# Minibinder design against type I restriction endonuclease subunit R

The target is type I restriction endonuclease subunit R from Cyclobacteriaceae, possibly a single domain of it.

Target sequence: MNQEDFPPFPFPQLTIPTFEPRLDFKEDKWWIFDSLRKKFLVLTPEEWVRQHWIQFLILGKNYPKGLFSIEKGMKYNSLQKRTDVLVFDRNGLPYLLIECKAPEVKLNAQVLSQAMTYLHRIECPHLILSNGLNHLVFSWSEKENKLLQSQDLPKSPN

Starting binder sequence: EDLNEFVKLWQKFQNTKDKEEMIKILREAFEKNDIEGSFELLKHGVSKEAQKILKEIYEEFKKRQ

Predicted starting complex, target first:
Amino acid sequence: MNQEDFPPFPFPQLTIPTFEPRLDFKEDKWWIFDSLRKKFLVLTPEEWVRQHWIQFLILGKNYPKGLFSIEKGMKYNSLQKRTDVLVFDRNGLPYLLIECKAPEVKLNAQVLSQAMTYLHRIECPHLILSNGLNHLVFSWSEKENKLLQSQDLPKSPN
Amino acid sequence: EDLNEFVKLWQKFQNTKDKEEMIKILREAFEKNDIEGSFELLKHGVSKEAQKILKEIYEEFKKRQ
Repeated sequence: MNQEDFPPFPFPQLTIPTFEPRLDFKEDKWWIFDSLRKKFLVLTPEEWVRQHWIQFLILGKNYPKGLFSIEKGMKYNSLQKRTDVLVFDRNGLPYLLIECKAPEVKLNAQVLSQAMTYLHRIECPHLILSNGLNHLVFSWSEKENKLLQSQDLPKSPN
Repeated sequence: EDLNEFVKLWQKFQNTKDKEEMIKILREAFEKNDIEGSFELLKHGVSKEAQKILKEIYEEFKKRQ
């Protein structure tokens, strides 16, 4: 791969399944194509994690691309000035929140507490907290009537 | 430091009824993890008695900083 071989690519390999990114280098920065917005975004360590999750869910877990509603997600996120990935169910309600952090960010109780506060406020049943290297998944249990850590990703919202 | 181990301690705290065991769990959680985030998570899913014990131990650790 010799595209961009002159400028360094300072983004690490993650433990999320890989995909083939569309990359560009301009204005002394890396850019990555976001298939949801259909445009290039400035590539940051956090955006690298975010794009991996988006593509893994769509391609690897058969999440319908249309359920990653940009317009609805912007409304929820702008209220809190967040840039999280928000997947909706077929009824238009929040289904899965993905809280992405840069790989160098340590996942700790403070980070989780902030994500859970937002999750509760938007009444979302599933959470992925990830820095691209470590991942935690939480799902609402109707039986237990509380949020529980899960070893499996939630199923695609069919 | 290990968020998975913290989540296990949190679940144990939610399920225990013994005051001495609650204190042991809370001290381990606060010793191994950031205090403010731990406090915010640990107060969920527990009785009012457990929340009172939590606040007492939290204040104890806060004074150590």

All structures and outcomes here were predicted by computation, and none was measured in an assay.

## Helix 1 and the N-terminus

Round 1 introduced Q14R, which was predicted to destabilize the complex severely relative to the starting design, the initial reference. Gln14, on binder helix 1, had only grazed target Lys146, and the mutant could not be placed reliably on the target. A positive charge beside a lysine may have been unfavorable.

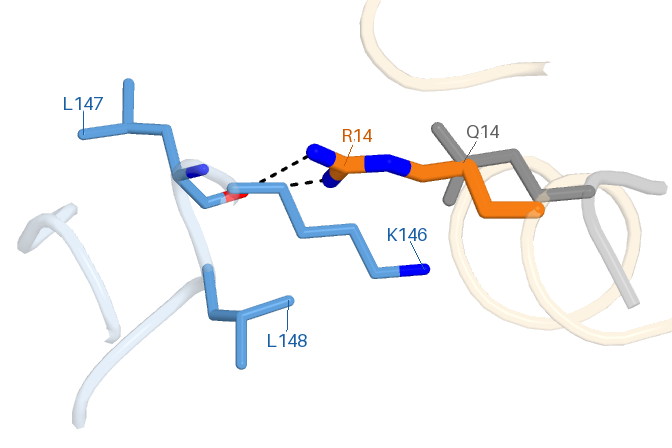
Q14R near target Lys146, Leu147 and Leu148, with the old side chain in gray, the new one in orange and target residues in blue. Throughout, dashed lines are the polar contacts of just the one model drawn; the text counts only contacts that most of the models share.

In round 2, Q14D was predicted to impair binding sharply. Aspartate might have paired with target Lys146, but no dependable binding mode emerged. Since both charges had now fared badly, repulsion alone could not explain this position's sensitivity. The mutation was dropped.

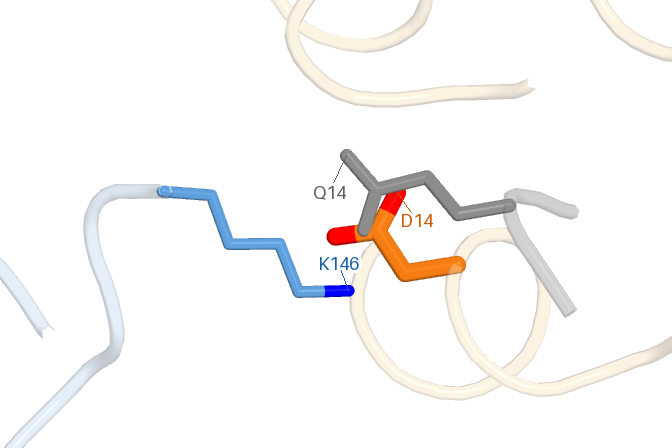
Q14D beside target Lys146.

N4M, in round 3, was predicted to destabilize the complex. Asn4, early in helix 1, had hydrogen-bonded to Gln149 on a target strand. Methionine cannot reproduce an amide's hydrogen bonding, which may be why the mutant's position became uncertain. Asn4 stayed.

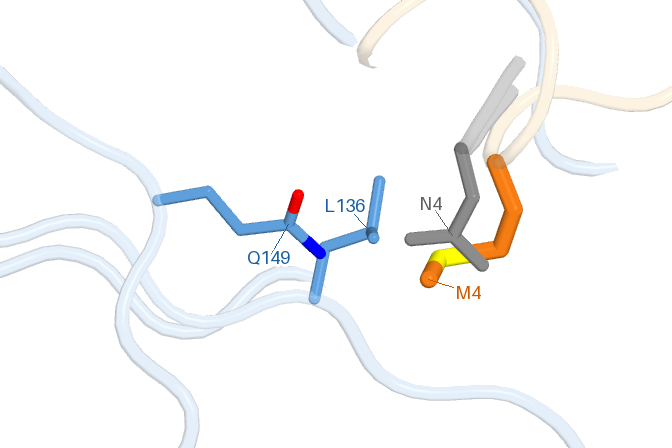
N4M with target Leu136 and Gln149.

Round 4 tested E1Q, and it was predicted to improve binding. At the binder's N-terminus, Glu1 had brushed Leu107 in a target loop, while Gln1 lightly touched both Lys106 and Leu107. Such faint contacts did not explain the gain. The E1Q design became the reference.

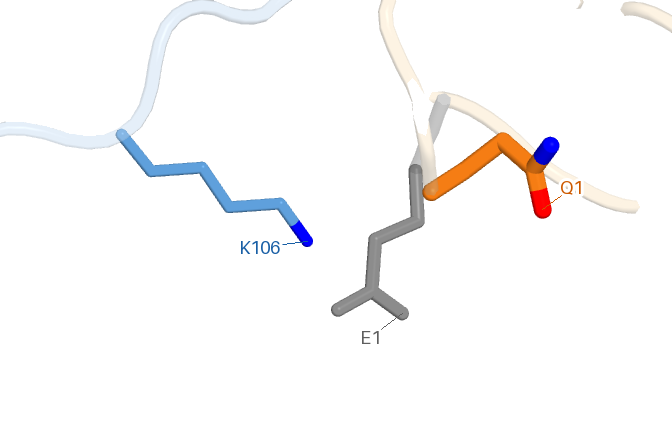
E1Q next to target Lys106.

## Helix 1 along the target's strands

Round 5 combined V7I/N15F and was predicted to destabilize the complex greatly. Binder Val7 had rested against target Phe138 and Gln149, whereas Ile7 lay against Leu112, Leu136 and Gln149. Binder Asn15 had hardly reached target Lys146, but Phe15 packed against Glu144, Lys146 and Leu148.

Elsewhere, binder Trp10 gained contact with target Phe138, His44 with Met116, and the Gly45 backbone hydrogen-bonded to Lys146. However, the hydrogen bonds from binder Asn4 to target Gln149 and from Asp34 to the Ala109 backbone disappeared. The larger side chains may have shifted the binder, though this round could not apportion the blame. Neither was kept.

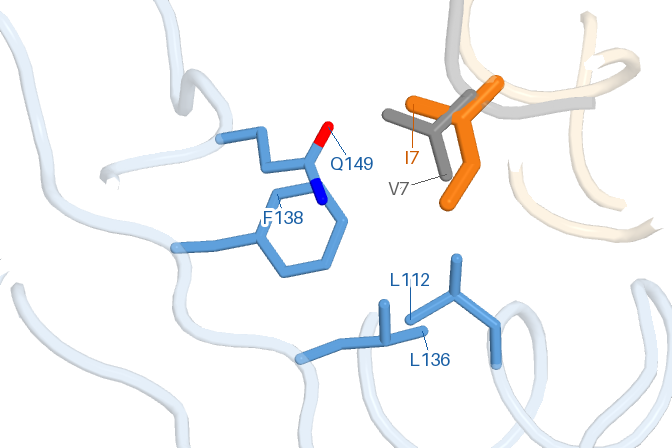
V7I among target Leu112, Leu136, Phe138 and Gln149.

N15F alone, in round 6, was predicted to impair binding, though less than the pair had. The ring again lay against target Glu144, Lys146 and Leu148, with the same gains at binder Trp10, His44 and Gly45. Binder Asp34 lost its hydrogen bonds to the backbone of target Ala109 and Gln110. New packing at one end of the interface seemed to cost polar contacts at the other, and Asn15 was retained.

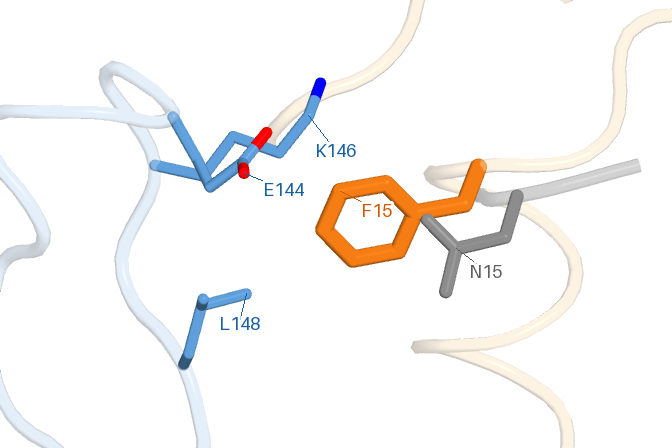
N15F with target Glu144, Lys146 and Leu148.

For V7I/Q14R in round 7, the prediction was a heavily destabilized complex. In the reference, binder Val7 sat against target Phe138 and Gln149, and Gln14 against Lys146. The double mutant had no trustworthy placement, so neither mutation's role could be read from its contacts. Both were discarded.

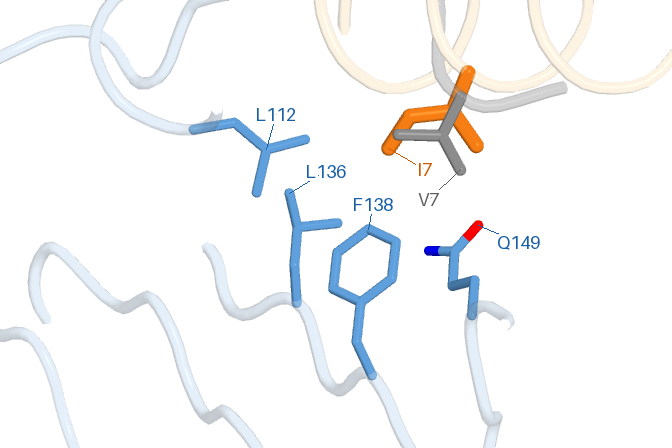
V7I facing target Leu112, Leu136, Phe138 and Gln149.

Round 8 returned to Q14R alone, now on the E1Q reference, and it was predicted to impair binding severely. Replacing the glutamine that leaned on target Lys146 again left the binding mode unresolved. Gln1 had not made arginine acceptable here, and the reference stood.

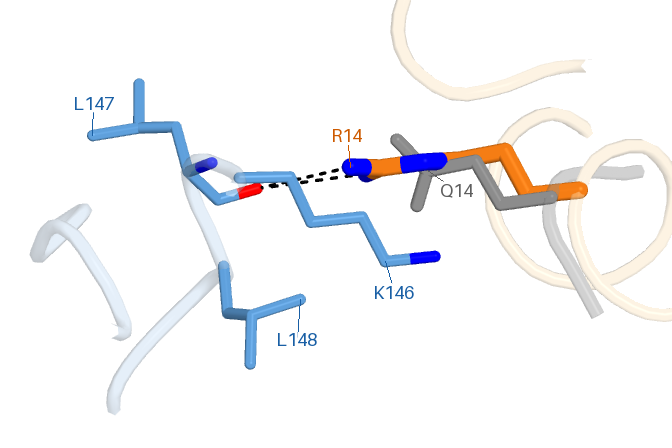
Q14R alongside target Lys146, Leu147 and Leu148.

By itself, V7I was predicted to destabilize the complex drastically in round 9. Valine's fit against target Phe138 and Gln149 gave way to an uncertain placement. Isoleucine is only one carbon larger, yet every design carrying it had done very poorly, suggesting a snug site with little spare room. Val7 stayed.

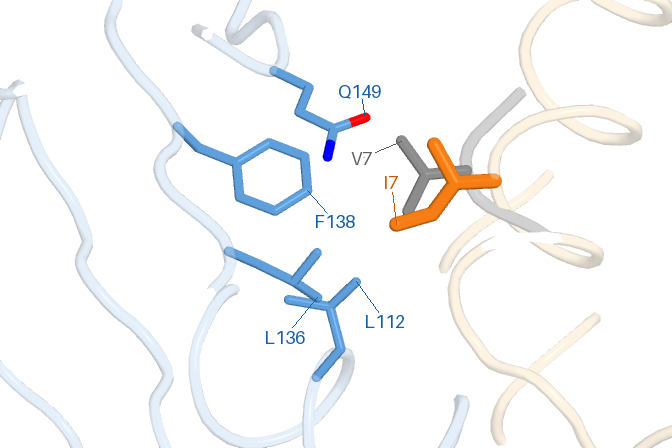
V7I and the surrounding target residues Leu112, Leu136, Phe138 and Gln149.

Round 10 brought N4I, which was predicted to impair binding greatly. Isoleucine's side chain cannot make Asn4's hydrogen bond to target Gln149, and no reliable complex was modelled. Together with the methionine result, this suggested a preference for a small polar residue over a hydrophobic one. Asn4 was kept.

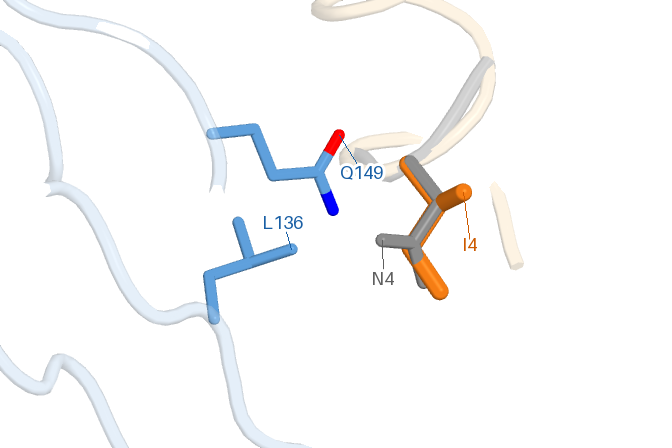
N4I near target Leu136 and Gln149.

## Helices 1 and 3 around the target's helix and strands

In round 11, F6L/Q14R was predicted to stabilize the complex. On binder helix 1, Phe6 had packed against target Ala109, which the smaller Leu6 only skimmed. Where Gln14 had leaned on target Lys146, Arg14 hydrogen-bonded to the backbone of Leu147. Binder Leu3 moved from target Leu112 to Ala109, Asn15 gained a hydrogen bond to Lys146, and the Glu40 backbone gained one to Ser113. Binder Asp34 lost its hold on Ala109.

This design differed from that of round 8 only by F6L, so leucine made the difference when Arg14 was present. Removing the ring may have let helix 1 settle where arginine could reach the target backbone. F6L was never tested alone, leaving arginine's own contribution unknown. The double mutant became the reference.

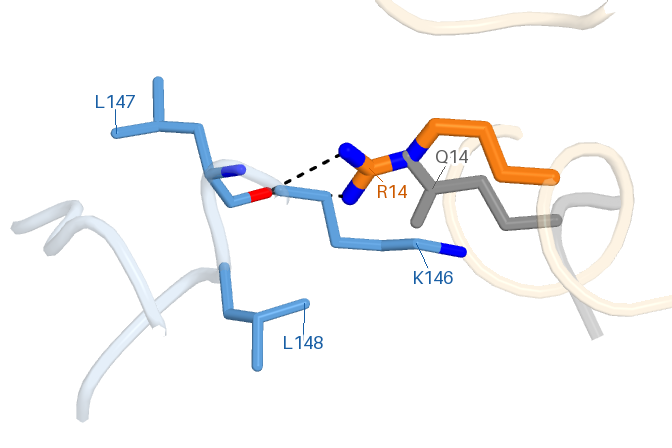
Q14R with target Lys146, Leu147 and Leu148.

E40Q/H44D followed in round 12 and was predicted to impair binding sharply. Glu40, on binder helix 3, had a backbone hydrogen bond to target Ser113, which Gln40 scarcely touched. His44, in the following loop, had hydrogen-bonded to Ser113 and packed against Ser113, Met116 and Thr117. Asp44 kept the Met116 contact but otherwise turned to target His120, forming a hydrogen bond there.

Binder Leu3 and Leu41 lost contact with target Ala109, the Asn4 bond to Gln149 broke, and Arg14 came close to the like-charged Lys146. Losing the hold on Ser113 may have displaced the binder, but the two mutations' effects could not be separated. Neither was adopted.

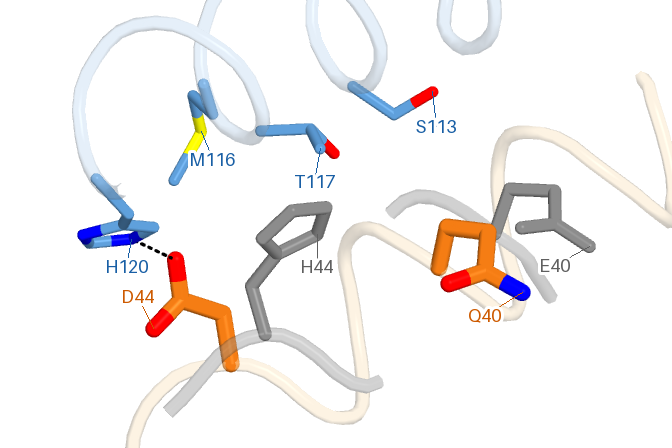
H44D and E40Q with target Ser113, Met116, Thr117 and His120.

Round 13 tried Q11V, predicted to destabilize the complex severely. Gln11, on binder helix 1, had lightly touched target Leu147 and Leu148. Val11 made no lasting contact, and the hydrogen bond between binder Asn4 and target Gln149 was lost. Valine was perhaps too short to reach the strand, and its branching is also less suited to a helix. Gln11 remained.

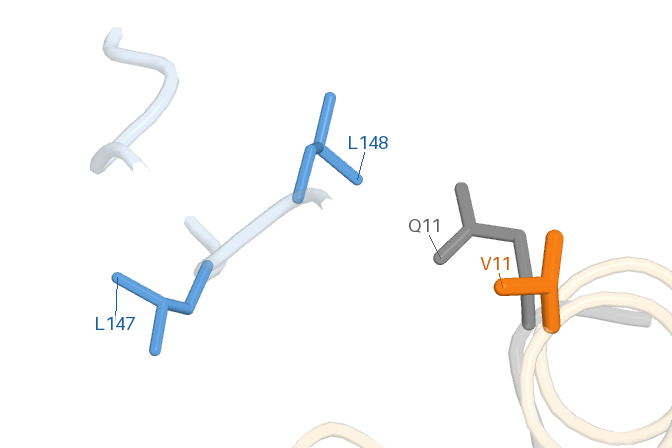
Q11V opposite target Leu147 and Leu148.

A large impairment of binding was predicted for N4E/G37I in round 14. Binder Asn4 had bonded to target Gln149, and Gly37 on helix 3 had just touched Ala109 and Gln110. The mutant's placement was unreliable. Glutamate may have disturbed the hydrogen bond, or isoleucine may have crowded the target helix, but neither was tested separately. Both were set aside.

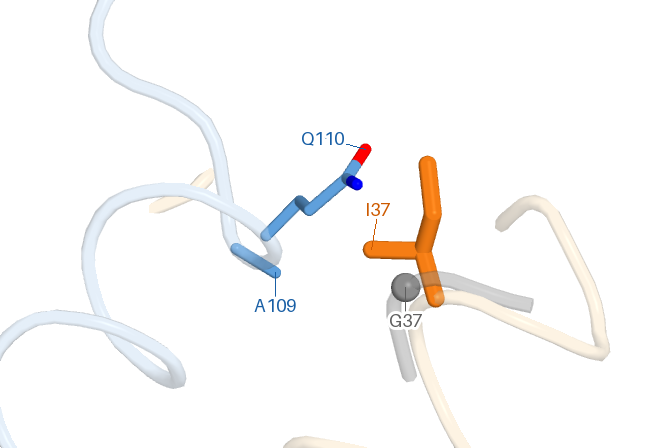
G37I beside target Ala109 and Gln110.

L6N, in round 15, was predicted to destabilize the complex greatly. Although binder Leu6 had only marginal contact with target Ala109, the asparagine variant found no convincing binding mode. Both phenylalanine and leucine had supported a modelled complex, so this position may need a hydrophobic residue, possibly for the binder's own packing. Leu6 was retained.

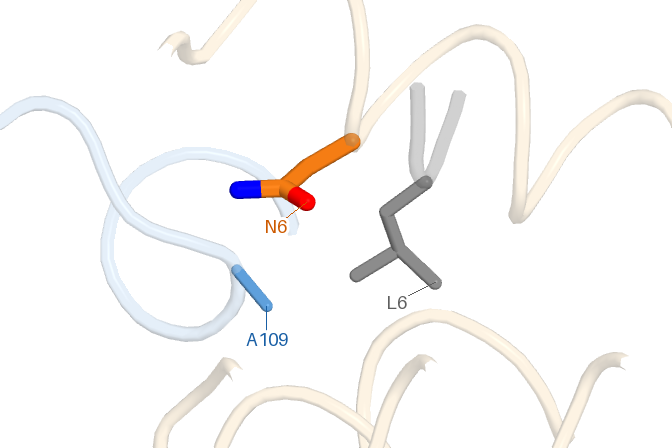
L6N near target Ala109.

In round 16, Q11A was predicted to impair binding, less severely than valine had. Ala11 also lost glutamine's light contact with target Leu147 and Leu148, but the Asn4 hydrogen bond survived. Both results suggested that glutamine's reach mattered, with alanine perhaps the gentler replacement because it suits a helix. The reference was unchanged.

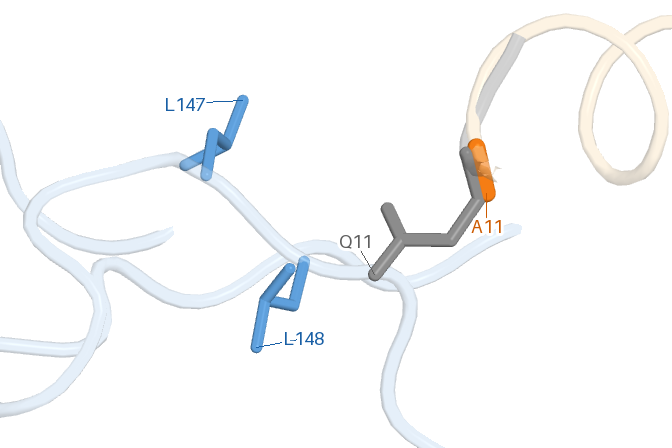
Q11A across from target Leu147 and Leu148.

## The N-terminus and helices 3 and 4

Round 17 made the reversion Q1E, which was predicted to leave binding essentially unchanged. Binder Gln1 had no persistent target contact in this reference, while Glu1 formed a salt bridge and a backbone hydrogen bond with target Lys106. An exposed ion pair at a flexible terminus may add little, since water competes for both charges. The advantage of glutamine in round 4 did not recur in this background, but Gln1 stayed.

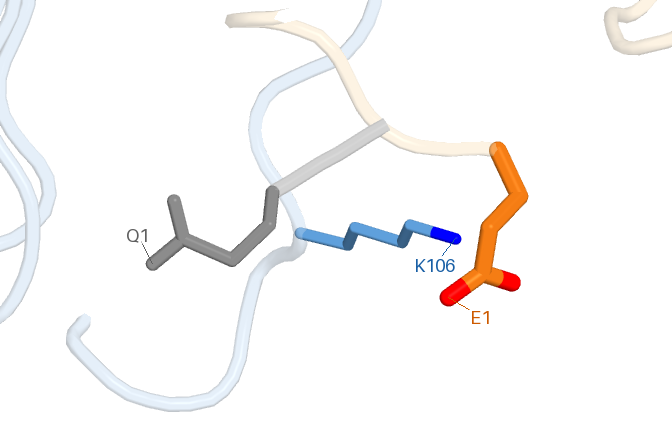
Q1E next to target Lys106, with the old binder laid onto the new pose.

E40A was predicted to stabilize the complex in round 18. The hydrogen bond to target Ser113 came from the binder's backbone, so alanine preserved it, and neighboring Leu41 gained packing against target Met116. A small, helix-favoring residue may have let helix 3 sit more closely against the target. This design became the reference.

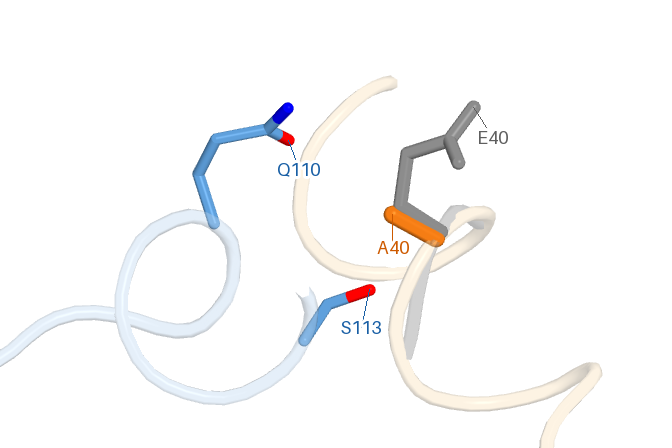
E40A with target Gln110 and Ser113.

Round 19 tested I57V, with no appreciable effect predicted on the stability of the complex. Position 57, on binder helix 4, had no steady contact with the target as either isoleucine or valine, consistent with the neutral result. The mutation was not carried forward.

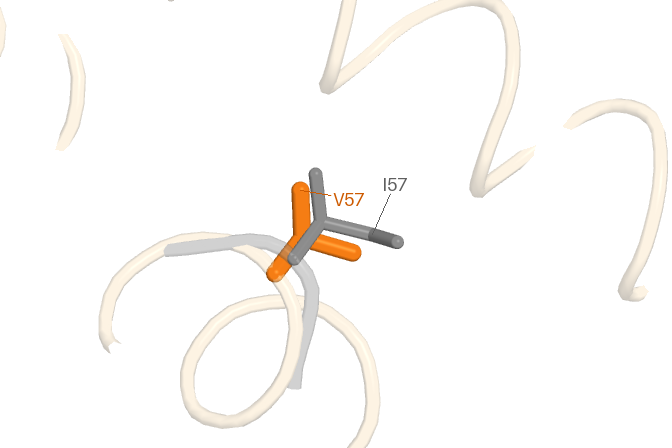
I57V, with no target residue close enough to be drawn.

## The resulting interface

The best design was that of round 18, carrying E1Q/F6L/Q14R/E40A. It was predicted to bind far better than the starting design, and its interface was modelled with confidence.

Final binder sequence: QDLNELVKLWQKFRNTKDKEEMIKILREAFEKNDIEGSFALLKHGVSKEAQKILKEIYEEFKKRQ

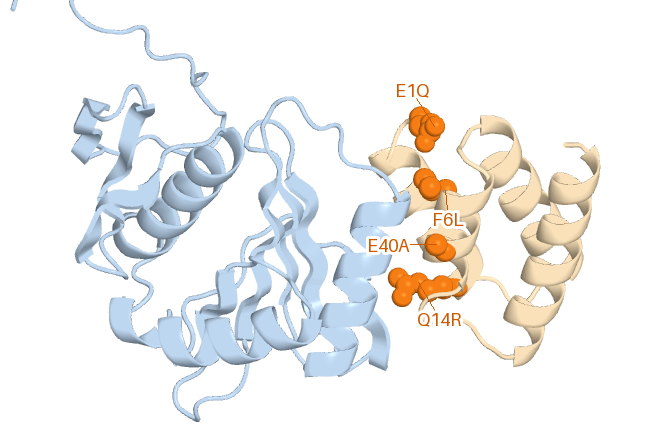
The whole final complex, with the target in pale blue, the binder in pale orange and the side chains that differ from the start as orange spheres.

## What the target wants from a binder

The predictions favored a closely fitted hydrophobic center. On binder helix 1, Leu3 packed against target Leu107, Asn108, Ala109 and Leu136, Val7 against Phe138 and Gln149, and Trp10 against Met116 and Phe138. From helix 3, Leu41 covered target Ala109, Leu112 and Met116. Of these binder positions only 7 was varied, and it preferred valine to isoleucine.

Around that center, they favored hydrogen bonds, several involving backbone atoms. Binder Arg14 bonded to the backbone of target Leu147, but was favorable only together with Leu6. Target Ser113 bonded to the backbone of a small Ala40 and to His44, which also lay against Met116. The backbone of binder Gln1 reached target Lys106, though a salt bridge there brought no predicted gain. Asn4 and Gln11 were preferred to every replacement tried, even though neither was among the final model's main contacts.

The predictions argued against extra bulk at binder positions 7 and 15, hydrophobic residues at 4, short side chains at 11, asparagine at 6, and either arginine or aspartate at 14 while Phe6 remained. The pairs E40Q/H44D and N4E/G37I were also disfavored. Overall, they favored modest side chains that let both binder helices sit against the target over new contacts gained at the expense of existing ones.